Nanobody substitutions against a Micromonospora flavin reductase

The surface that the nanobody covered on this Micromonospora flavin reductase was mostly helical and largely nonpolar, with a few polar side chains and a stretch of loop alongside. All structures and binding effects described here were predicted from computer models of the interface, and none was measured.

Target sequence: MSAPNVSPVPDRGRRAVRPHVPMRPRWLCRVCAGPWPCQPARLLLLMDYRRDRVALSIYMAACLFDATADLLRQNPNPQELFDRFVGWTARPLR

Starting nanobody (VHH) sequence: QVQLQESGGGLVAAGGSLRLSCAASGNIFGIIFTGWYRQAPGKERELVASIFSNGLTLYADSVKGRFTISRDNAKNTVYLAMASLKPEDTAVYYCAAFQRLGGVRGPGGGGGRVYWGQGTQVTVSS

Backbone model:
């Protein structure tokens, strides 16, 4: 049964607290002016996905894909981009 | 829609090797990455490795240097070559593909669909 294995990935950077969103193509936080996802954005995302952290990692991997296209001209280290976008999503939340 | 079929799991002694396959069929246009996830009994499913359509590969720290993800575009198949297997690698391994849909995207560009395979058991005996 392959059809029940399809699930949508929510398209969001938590709209209830909208200020900490990325500004492309530099991927800076609109509020913090530093690299997105900033700490406040990460905390809200961890709370939003507390019941499905795999879905969070997938959403952030999609963001990473777009970020490589925007940031390639700066020649960023791909591992640093992975750590920035995805690496923190596996962190336990107690 | 997309169908994913995993294969290649089994029982293997510690230190051994296995190669998992994830064959994709159906409407596969727009898949931007495929990844392997695993779930051990009593634990949450976790990322093992991913391969993106732009060639980028990513690995969890626990498997880096031992596992290799690769893709054969002609066969629409993603592979996970697992070497130096340990008992803690014992899990059901799932393939997942993220398909980007056209239309409106939210901040960060995250809209799309995730498809999962049924899983393949890997058991590493001590």
């Amino acid at each position: 049964m392959s059809a029940p294995n399809v699930s949508p990935v929510p398209d969001r950077g938590r709209r209830a607290v909208r200020p900490h969103v990325p500004m492309r193509p530099r991927w800076l936080c609109r509020v913090c002016a530093g690299p997105w996802p900033c700490q406040p954005a990460r905390l809200l995302l961890l709370m939003d996905y507390r019941r499905d952290r795999v879905a969070l990692s997938i959403y952030m991997a999609a963001c990473l894909f777009d970020a490589t296209a925007d940031l390639l001209r700066q020649n960023p280290n791909p591992q640093e981009l992975f750590d920035r976008f995805v690496g923190w999503t596996a962190r336990p939340l107690r | 829609q997309v169908q994913l079929q995993e294969s290649g799991g089994g029982l293997v002694a510690a230190g051994g090797s296995l190669r998992l396959s994830c064959a994709a069929s159906g409407n596969i246009f727009g898949i931007i990455f495929t990844g392997w996830y695993r779930q051990a009994p009593g634990k949450e499913r976790e990322l093992v490795a991913s391969i993106f359509s732009n060639g980028l590969t990513l690995y969890a720290d626990s498997v880096k240097g031992r596992f290799t993800i690769s893709r054969d575009n002609a066969k629409n198949t993603v592979y996970l070559a697992m070497a130096s297997l340990k008992p803690e690698d014992t899990a059901v391994y799932y393939c997942a593909a993220f398909q980007r849909l056209g239309g409106v995207r939210g901040p960060g560009g995250g809209g799309g669909r995730v498809y999962w395979g049924q899983g393949t058991q890997v058991t590493v005996s001590s």

Numbering runs sequentially along each chain and follows no antibody scheme. In the starting model, the binder's CDR1 and CDR2 loops lay against the target's helical stretch from Ile58 to Thr68, and framework residues covered target Val54 and Phe82. The glycine-rich CDR3 reached target Asp66 and the loop at Val21. A script chose the substitutions, all in the binder, and each mutant was built on and compared with the best design so far.

Ile32→Thr + Phe98→Val + Gly111→Ala on the binder sent predicted binding far below that of the starting design. Ile32 in CDR1 had packed against target Ala62 and Phe65, and Phe98 in CDR3 against target Ile58 and Ala62, while Gly111 had no steady contact. The mutant could not be placed on the target with confidence. Threonine is more polar than isoleucine and may have suited that greasy patch poorly, but the three effects could not be separated.

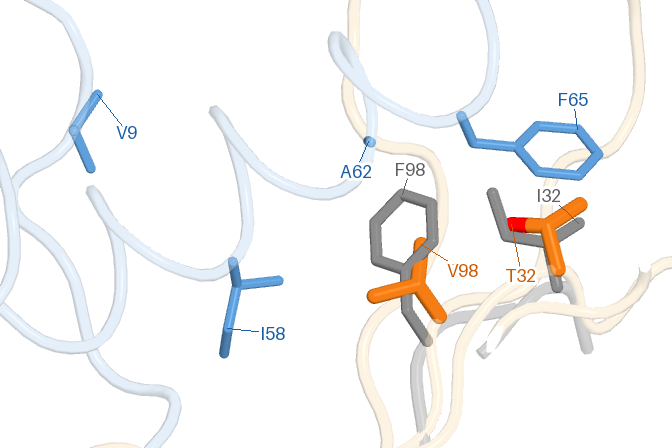
Phe98→Val and Ile32→Thr near target Ile58, Ala62 and Phe65, with old side chains in gray, new ones in orange and target residues in blue. In every panel, a dashed line is a polar contact in that particular model; the text goes by what most predictions agree on, which may be fewer bonds.

The binder was changed by Phe33→Thr + Phe52→Tyr + Asn54→Glu, and what followed was a severe impairment of predicted binding. Phe33 in CDR1 had covered target Ile58, Ala61 and Ala62. In CDR2, Phe52 had covered target Ala61, Leu64 and Phe65, and Asn54 had rested on Phe65 while hydrogen-bonding to target Thr68. No reliable pose emerged, plausibly because hydroxyl groups and a charge are costly to bury against a nonpolar helix face.

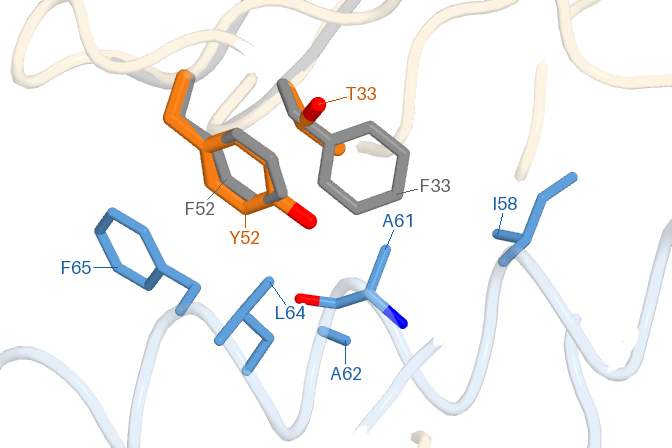
Phe52→Tyr and Phe33→Thr, laid onto the earlier pose, with target Ile58, Ala61, Ala62, Leu64 and Phe65.

The CDR3 substitutions Arg105→Val + Gly109→Pro + Gly110→Asn left modelled binding about as it was. Arg105 had made no steady contact, Gly109 had only grazed target Ala62 and Asp66, and Gly110 had brushed target Tyr59. None of the replacements engaged the target steadily, so little seemed to be lost or gained. The starting design stayed in place.

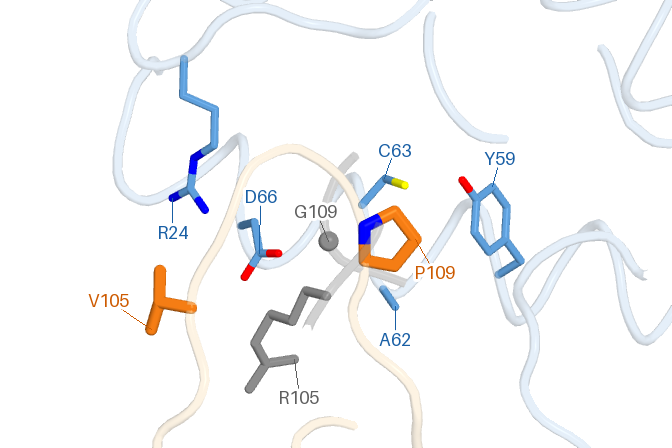
Arg105→Val and Gly109→Pro, with the old binder laid onto the new pose, near target Arg24, Tyr59, Ala62 and Asp66.

Incorporating Ser53→Lys + Phe98→Val + Arg113→Lys boosted predicted affinity. In CDR2, Ser53 had hardly reached target Phe65, whereas lysine packed against it, as its long hydrocarbon stem allows. Val98 gave up the phenylalanine's packing on target Ile58 and Ala62, keeping only a light touch on Ile58. Position 113 had no steady contact before or after. The pose also shifted, so the gain could not be assigned to one substitution, although a large ring at 98 was evidently dispensable here. All three were carried forward in the new best design so far.

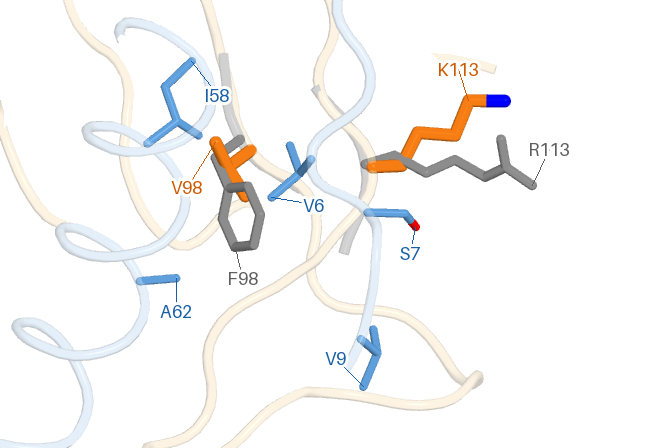
Phe98→Val and Arg113→Lys near target Val6, Val9, Ile58 and Ala62.

Bearing Phe33→Met + Arg100→Gln + Arg105→Leu, the binder was predicted to bind much less strongly. Methionine replaced a flat ring over target Ile58, Ala61 and Ala62 with a flexible chain, and neutral glutamine could not reproduce the salt bridge from Arg100 in CDR3 to target Asp66. Either loss might explain why the model found no dependable pose. Arg105, which had no steady contact, was a weaker suspect.

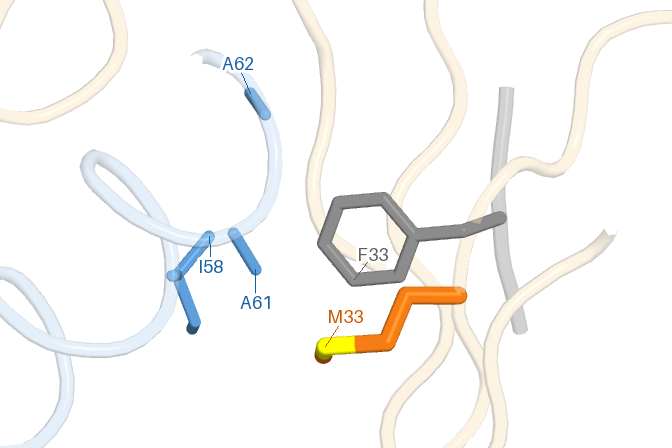
Phe33→Met beside target Ile58, Ala61 and Ala62.

With Arg100→His + Gly108→Pro + Gly110→Arg, computed binding was sharply down against the best design so far, and the placement was uncertain. Histidine is shorter than arginine and mostly uncharged, making it a poor partner for target Asp66. Gly108 had skimmed target Pro22, Trp27, Trp36, Cys63 and Asp66, and Gly110 had skimmed target Tyr59, Ala62 and Cys63. The new arginine at 110 evidently did not compensate for the one removed.

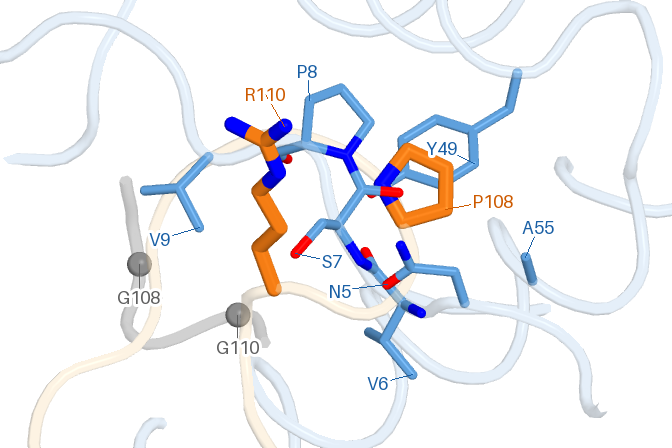
Gly108→Pro and Gly110→Arg, laid onto the earlier pose, near target Val6, Val9, Tyr49 and Ala55.

Changing the binder by Arg100→Tyr + Arg105→Gln + Gly108→Asn brought a large predicted impairment. Tyrosine can donate a hydrogen bond but has no positive charge to offer target Asp66. Asparagine at 108 also added a side chain where CDR3 had passed close to the target, while position 105 had no steady contact to lose. With no trustworthy pose to inspect, the missing salt bridge was a likely but unproven cause.

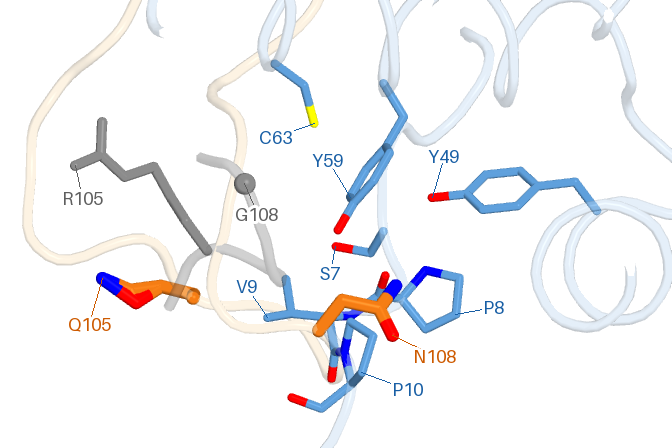
Gly108→Asn and Arg105→Gln, laid onto the earlier pose, near target Val9, Tyr49, Tyr59 and Cys63.

The CDR1 and CDR3 substitutions Ile32→Trp + Gly109→Leu + Val114→Phe greatly weakened modelled binding. Ile32 had fitted against target Ala62 and Phe65, Val114 had packed on target Ile58, and Gly109 had lightly touched target Ala62, Cys63 and Asp66. All three replacements were hydrophobic and larger, yet no convincing complex formed. Added bulk may have disturbed the fit along the helix.

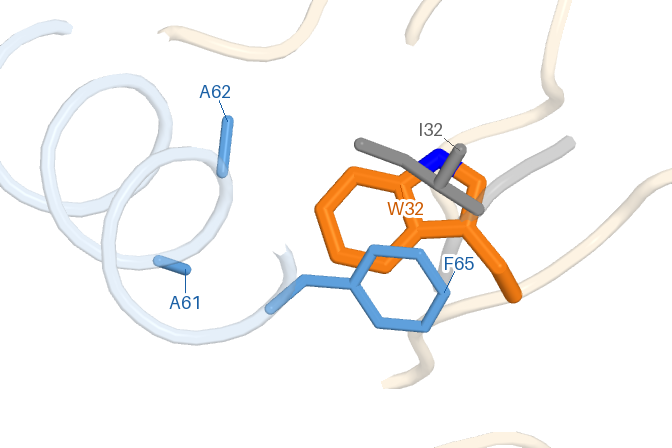
Ile32→Trp beside target Ala61, Ala62 and Phe65.

Introducing Ile32→Val + Gly106→Val + Gly111→Pro reduced expected affinity by a wide margin, leaving the pose unresolved. Valine at 32 offered one carbon fewer to target Ala62 and Phe65. Both CDR3 glycines had brushed target Tyr59, and Gly111 had also brushed Ala62. Valine and proline restrict the backbone far more than glycine does, so an altered loop shape was as plausible a cause as the thinner packing.

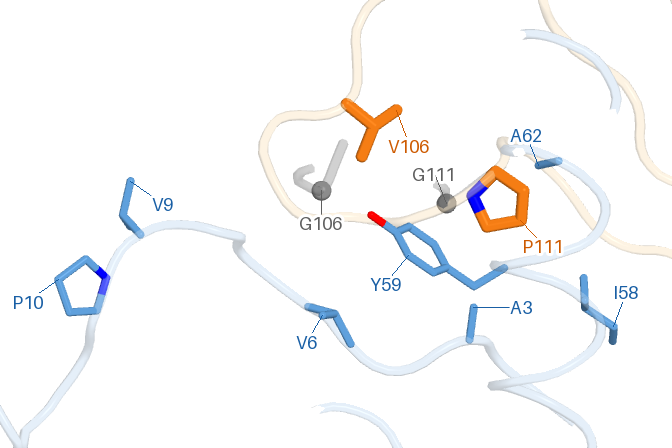
Gly111→Pro and Gly106→Val near target Val9, Ile58, Tyr59 and Ala62.

Carrying Ile32→Trp + Gly109→Ser + Gly112→Tyr, the binder was modelled as binding far less strongly. Trp32 kept the contacts with target Ala62 and Phe65 and added Ala61. Tyr112 packed on Ala62 where glycine had made no steady contact, while Ser109 lost the glycine's light touches. The pose shifted, and binder Val98 gained packing on target Ile58. However, binder Phe33 came off Ala62, framework Tyr37 came off Ile58, and Lys53 came off Phe65. The new rings appeared to win their contacts at the expense of established ones.

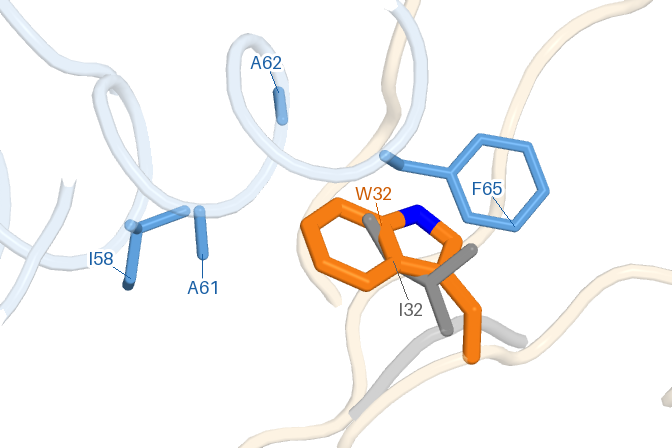
Ile32→Trp, with the old binder laid onto the new pose, beside target Ile58, Ala61, Ala62 and Phe65.

Phe52→Ile + Arg100→Thr + Val104→Phe on the binder took predicted binding steeply down. Isoleucine stayed hydrophobic but lacked the ring that had spanned target Ala61, Leu64 and Phe65, and threonine could not form the salt bridge to target Asp66. Val104 in CDR3 had no steady contact. Two established interactions were thus altered at once, and the model settled on no clear pose.

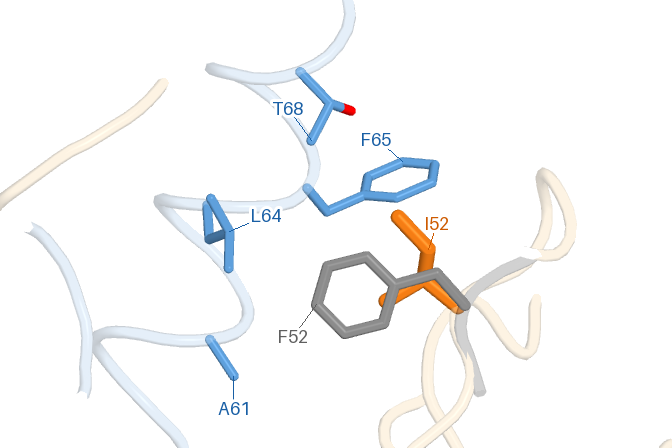
Phe52→Ile, laid onto the earlier pose, with target Ala61, Leu64, Phe65 and Thr68.

The binder was altered by Phe33→Met + Gly109→Tyr + Gly110→Ser, and the computed result was a major impairment without a credible pose. Arg100 remained this time, but the ring over target Ile58, Ala61 and Ala62 was gone again. The two glycines had lain lightly against target Ala62 and Cys63. Since both had been replaced earlier at no apparent cost, suspicion leaned toward position 33, though those replacements had been different residues in a different background.

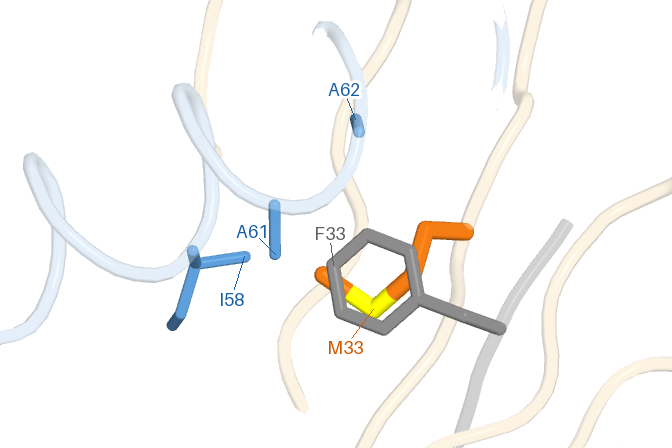
Phe33→Met with target Ile58, Ala61 and Ala62.

The CDR2 and CDR3 substitutions Asn54→Ser + Val98→Phe + Gly108→Ser weakened predicted binding considerably. Ser54 lost the hydrogen bond to target Thr68 and only grazed Phe65, and Ser108 made no steady contact. The restored Phe98 packed on target Ile58 and Ala62 again, but that was not enough. In a shifted pose, binder Leu56 left target Pro78 and binder Pro107 left target Val21. Binder Arg105 also came close to target Arg24, where the like charges may have repelled.

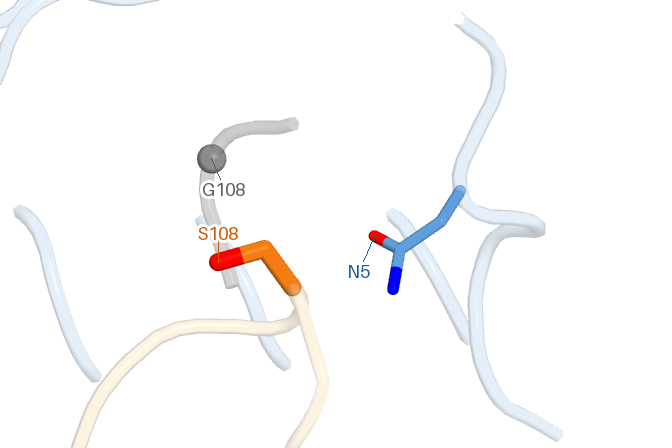
Gly108→Ser, with the old binder laid onto the new pose, near target Asn5.

Incorporating Val104→Pro + Arg105→Val + Pro107→Leu cut modelled affinity heavily, and no pose could be trusted. Neither Val104 nor Arg105 had a steady contact, and valine at 105 had been tolerated before. Pro107 had packed on target Val21 and made a backbone hydrogen bond to target Tyr59. Removing one proline and inserting another could have reshaped CDR3 enough to undo that arrangement.

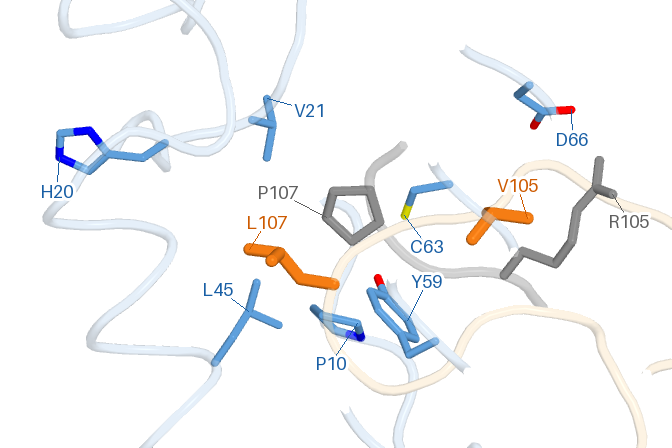
Pro107→Leu and Arg105→Val, laid onto the earlier pose, near target Val21, Tyr59, Cys63 and Asp66.

Bearing Arg100→Phe + Pro107→Ile + Val114→Lys, the binder was expected to hold the target much more weakly. This mutant removed the charge facing target Asp66, replaced the proline beside target Val21 and Tyr59, and put a charged residue where valine had packed on target Ile58. Any of these could account for the lack of a well-defined complex.

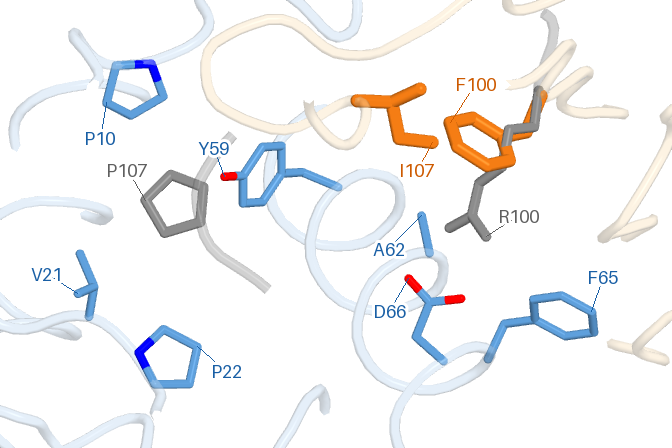
Pro107→Ile and Arg100→Phe, laid onto the earlier pose, near target Val21, Tyr59, Phe65 and Asp66.

With Lys53→Ser + Gly108→Pro + Val114→Leu, predicted binding was far down on the best design so far. Pro108 packed on target Pro22, Leu114 kept the contact with target Ile58, and binder Tyr37 gained a hydrogen bond to target Ser57. Against that, Ser53 scarcely reached target Phe65, binder Phe33 lost its packing on Ile58 and Ala62, and binder Lys64 lost a hydrogen bond to target Gln79. The loosened cover of the helix probably outweighed the additions.

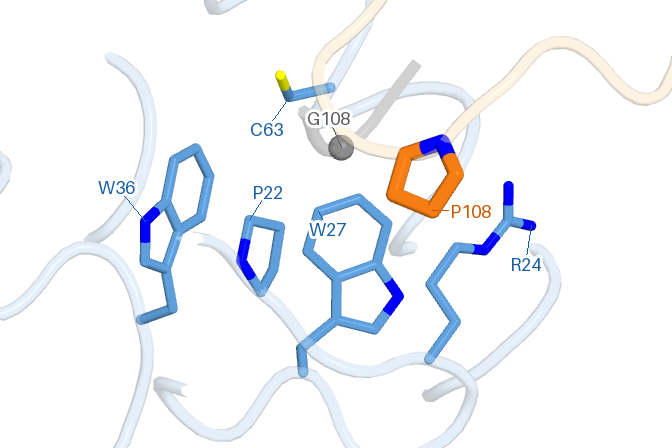
Gly108→Pro near target Pro22, Arg24, Trp27, Trp36 and Cys63.

The binder was changed by Leu58→Phe + Gly106→Glu + Gly112→Gln, and what followed was an enhancement of predicted binding. Leu58 in CDR2 had been packing only on target Phe82, whereas the broader phenylalanine reached target Leu64, Pro78 and Phe82 together. Glu106 brushed target Asp66, where glycine had brushed Tyr59, and Gln112 newly grazed target Tyr59 and Ala62. As the pose shifted, binder Leu56 gained packing on target Thr68. Binder Asn54 lost its packing on Phe65, Lys64 its hydrogen bond to Gln79, and Pro107 its contact with Val21. Fuller hydrophobic packing at 58 was the most natural explanation, but it was not tested alone. All three substitutions were kept.

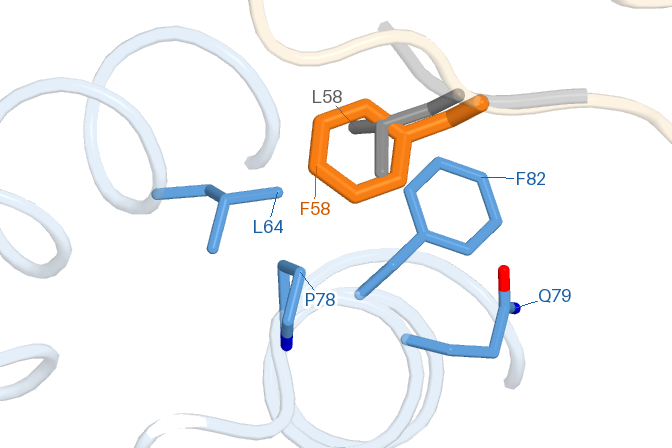
Leu58→Phe with target Leu64, Pro78, Gln79 and Phe82.

That mutant was the best design overall, carrying Ser53→Lys + Leu58→Phe + Phe98→Val + Gly106→Glu + Gly112→Gln + Arg113→Lys. It was predicted to bind far better than the starting nanobody, and its interface was modelled with confidence.

Final sequence: QVQLQESGGGLVAAGGSLRLSCAASGNIFGIIFTGWYRQAPGKERELVASIFKNGLTFYADSVKGRFTISRDNAKNTVYLAMASLKPEDTAVYYCAAVQRLGGVREPGGGGQKVYWGQGTQVTVSS

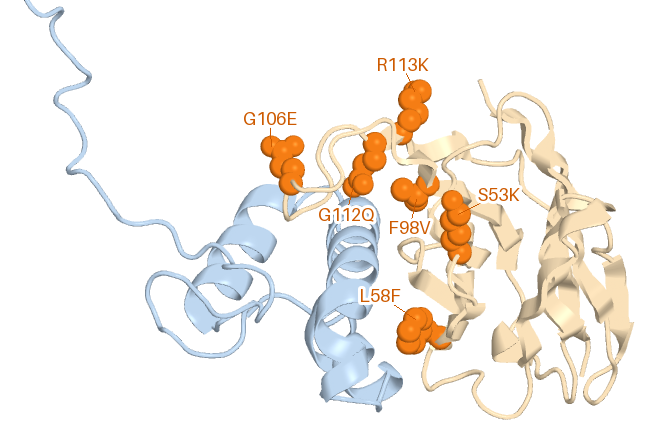
The whole final complex, with the target in pale blue, the binder in pale orange and the side chains that differ from the start as orange spheres.

Because substitutions always came in groups, the preferences at single positions remain inferences. The predictions favored a close-fitting hydrophobic cover for the target's helical face, with binder Ile32, Phe33 and Phe52 over target Ile58, Ala61, Ala62, Leu64 and Phe65. Binder Tyr37, Arg45, Val114 and Trp116 continued that cover across target Val54 and Ile58. The favored design also had an aromatic ring at binder 58, joining Leu47 on target Phe82 and Leu56 on target Pro78, and the long stem of Lys53 against target Phe65. Its key polar partners were binder Arg100 for target Asp66 and binder Asn54 for target Thr68, while binder Pro107 lay against the target loop at Pro22 and Arg24.

The predictions argued against giving up the positive charge at binder 100, the phenylalanines at 33 and 52, or the proline at 107, since every mutant that did so lacked a reliable pose. Mutants that resized Ile32 or replaced Asn54, Gly108, Gly111 or Val114 also fared badly. There was more room for change at binder 98, 105, 106, 109, 110, 112 and 113, though only with some residues and in some combinations. Added bulk was best avoided wherever it came with a loss of the existing packing on the helix.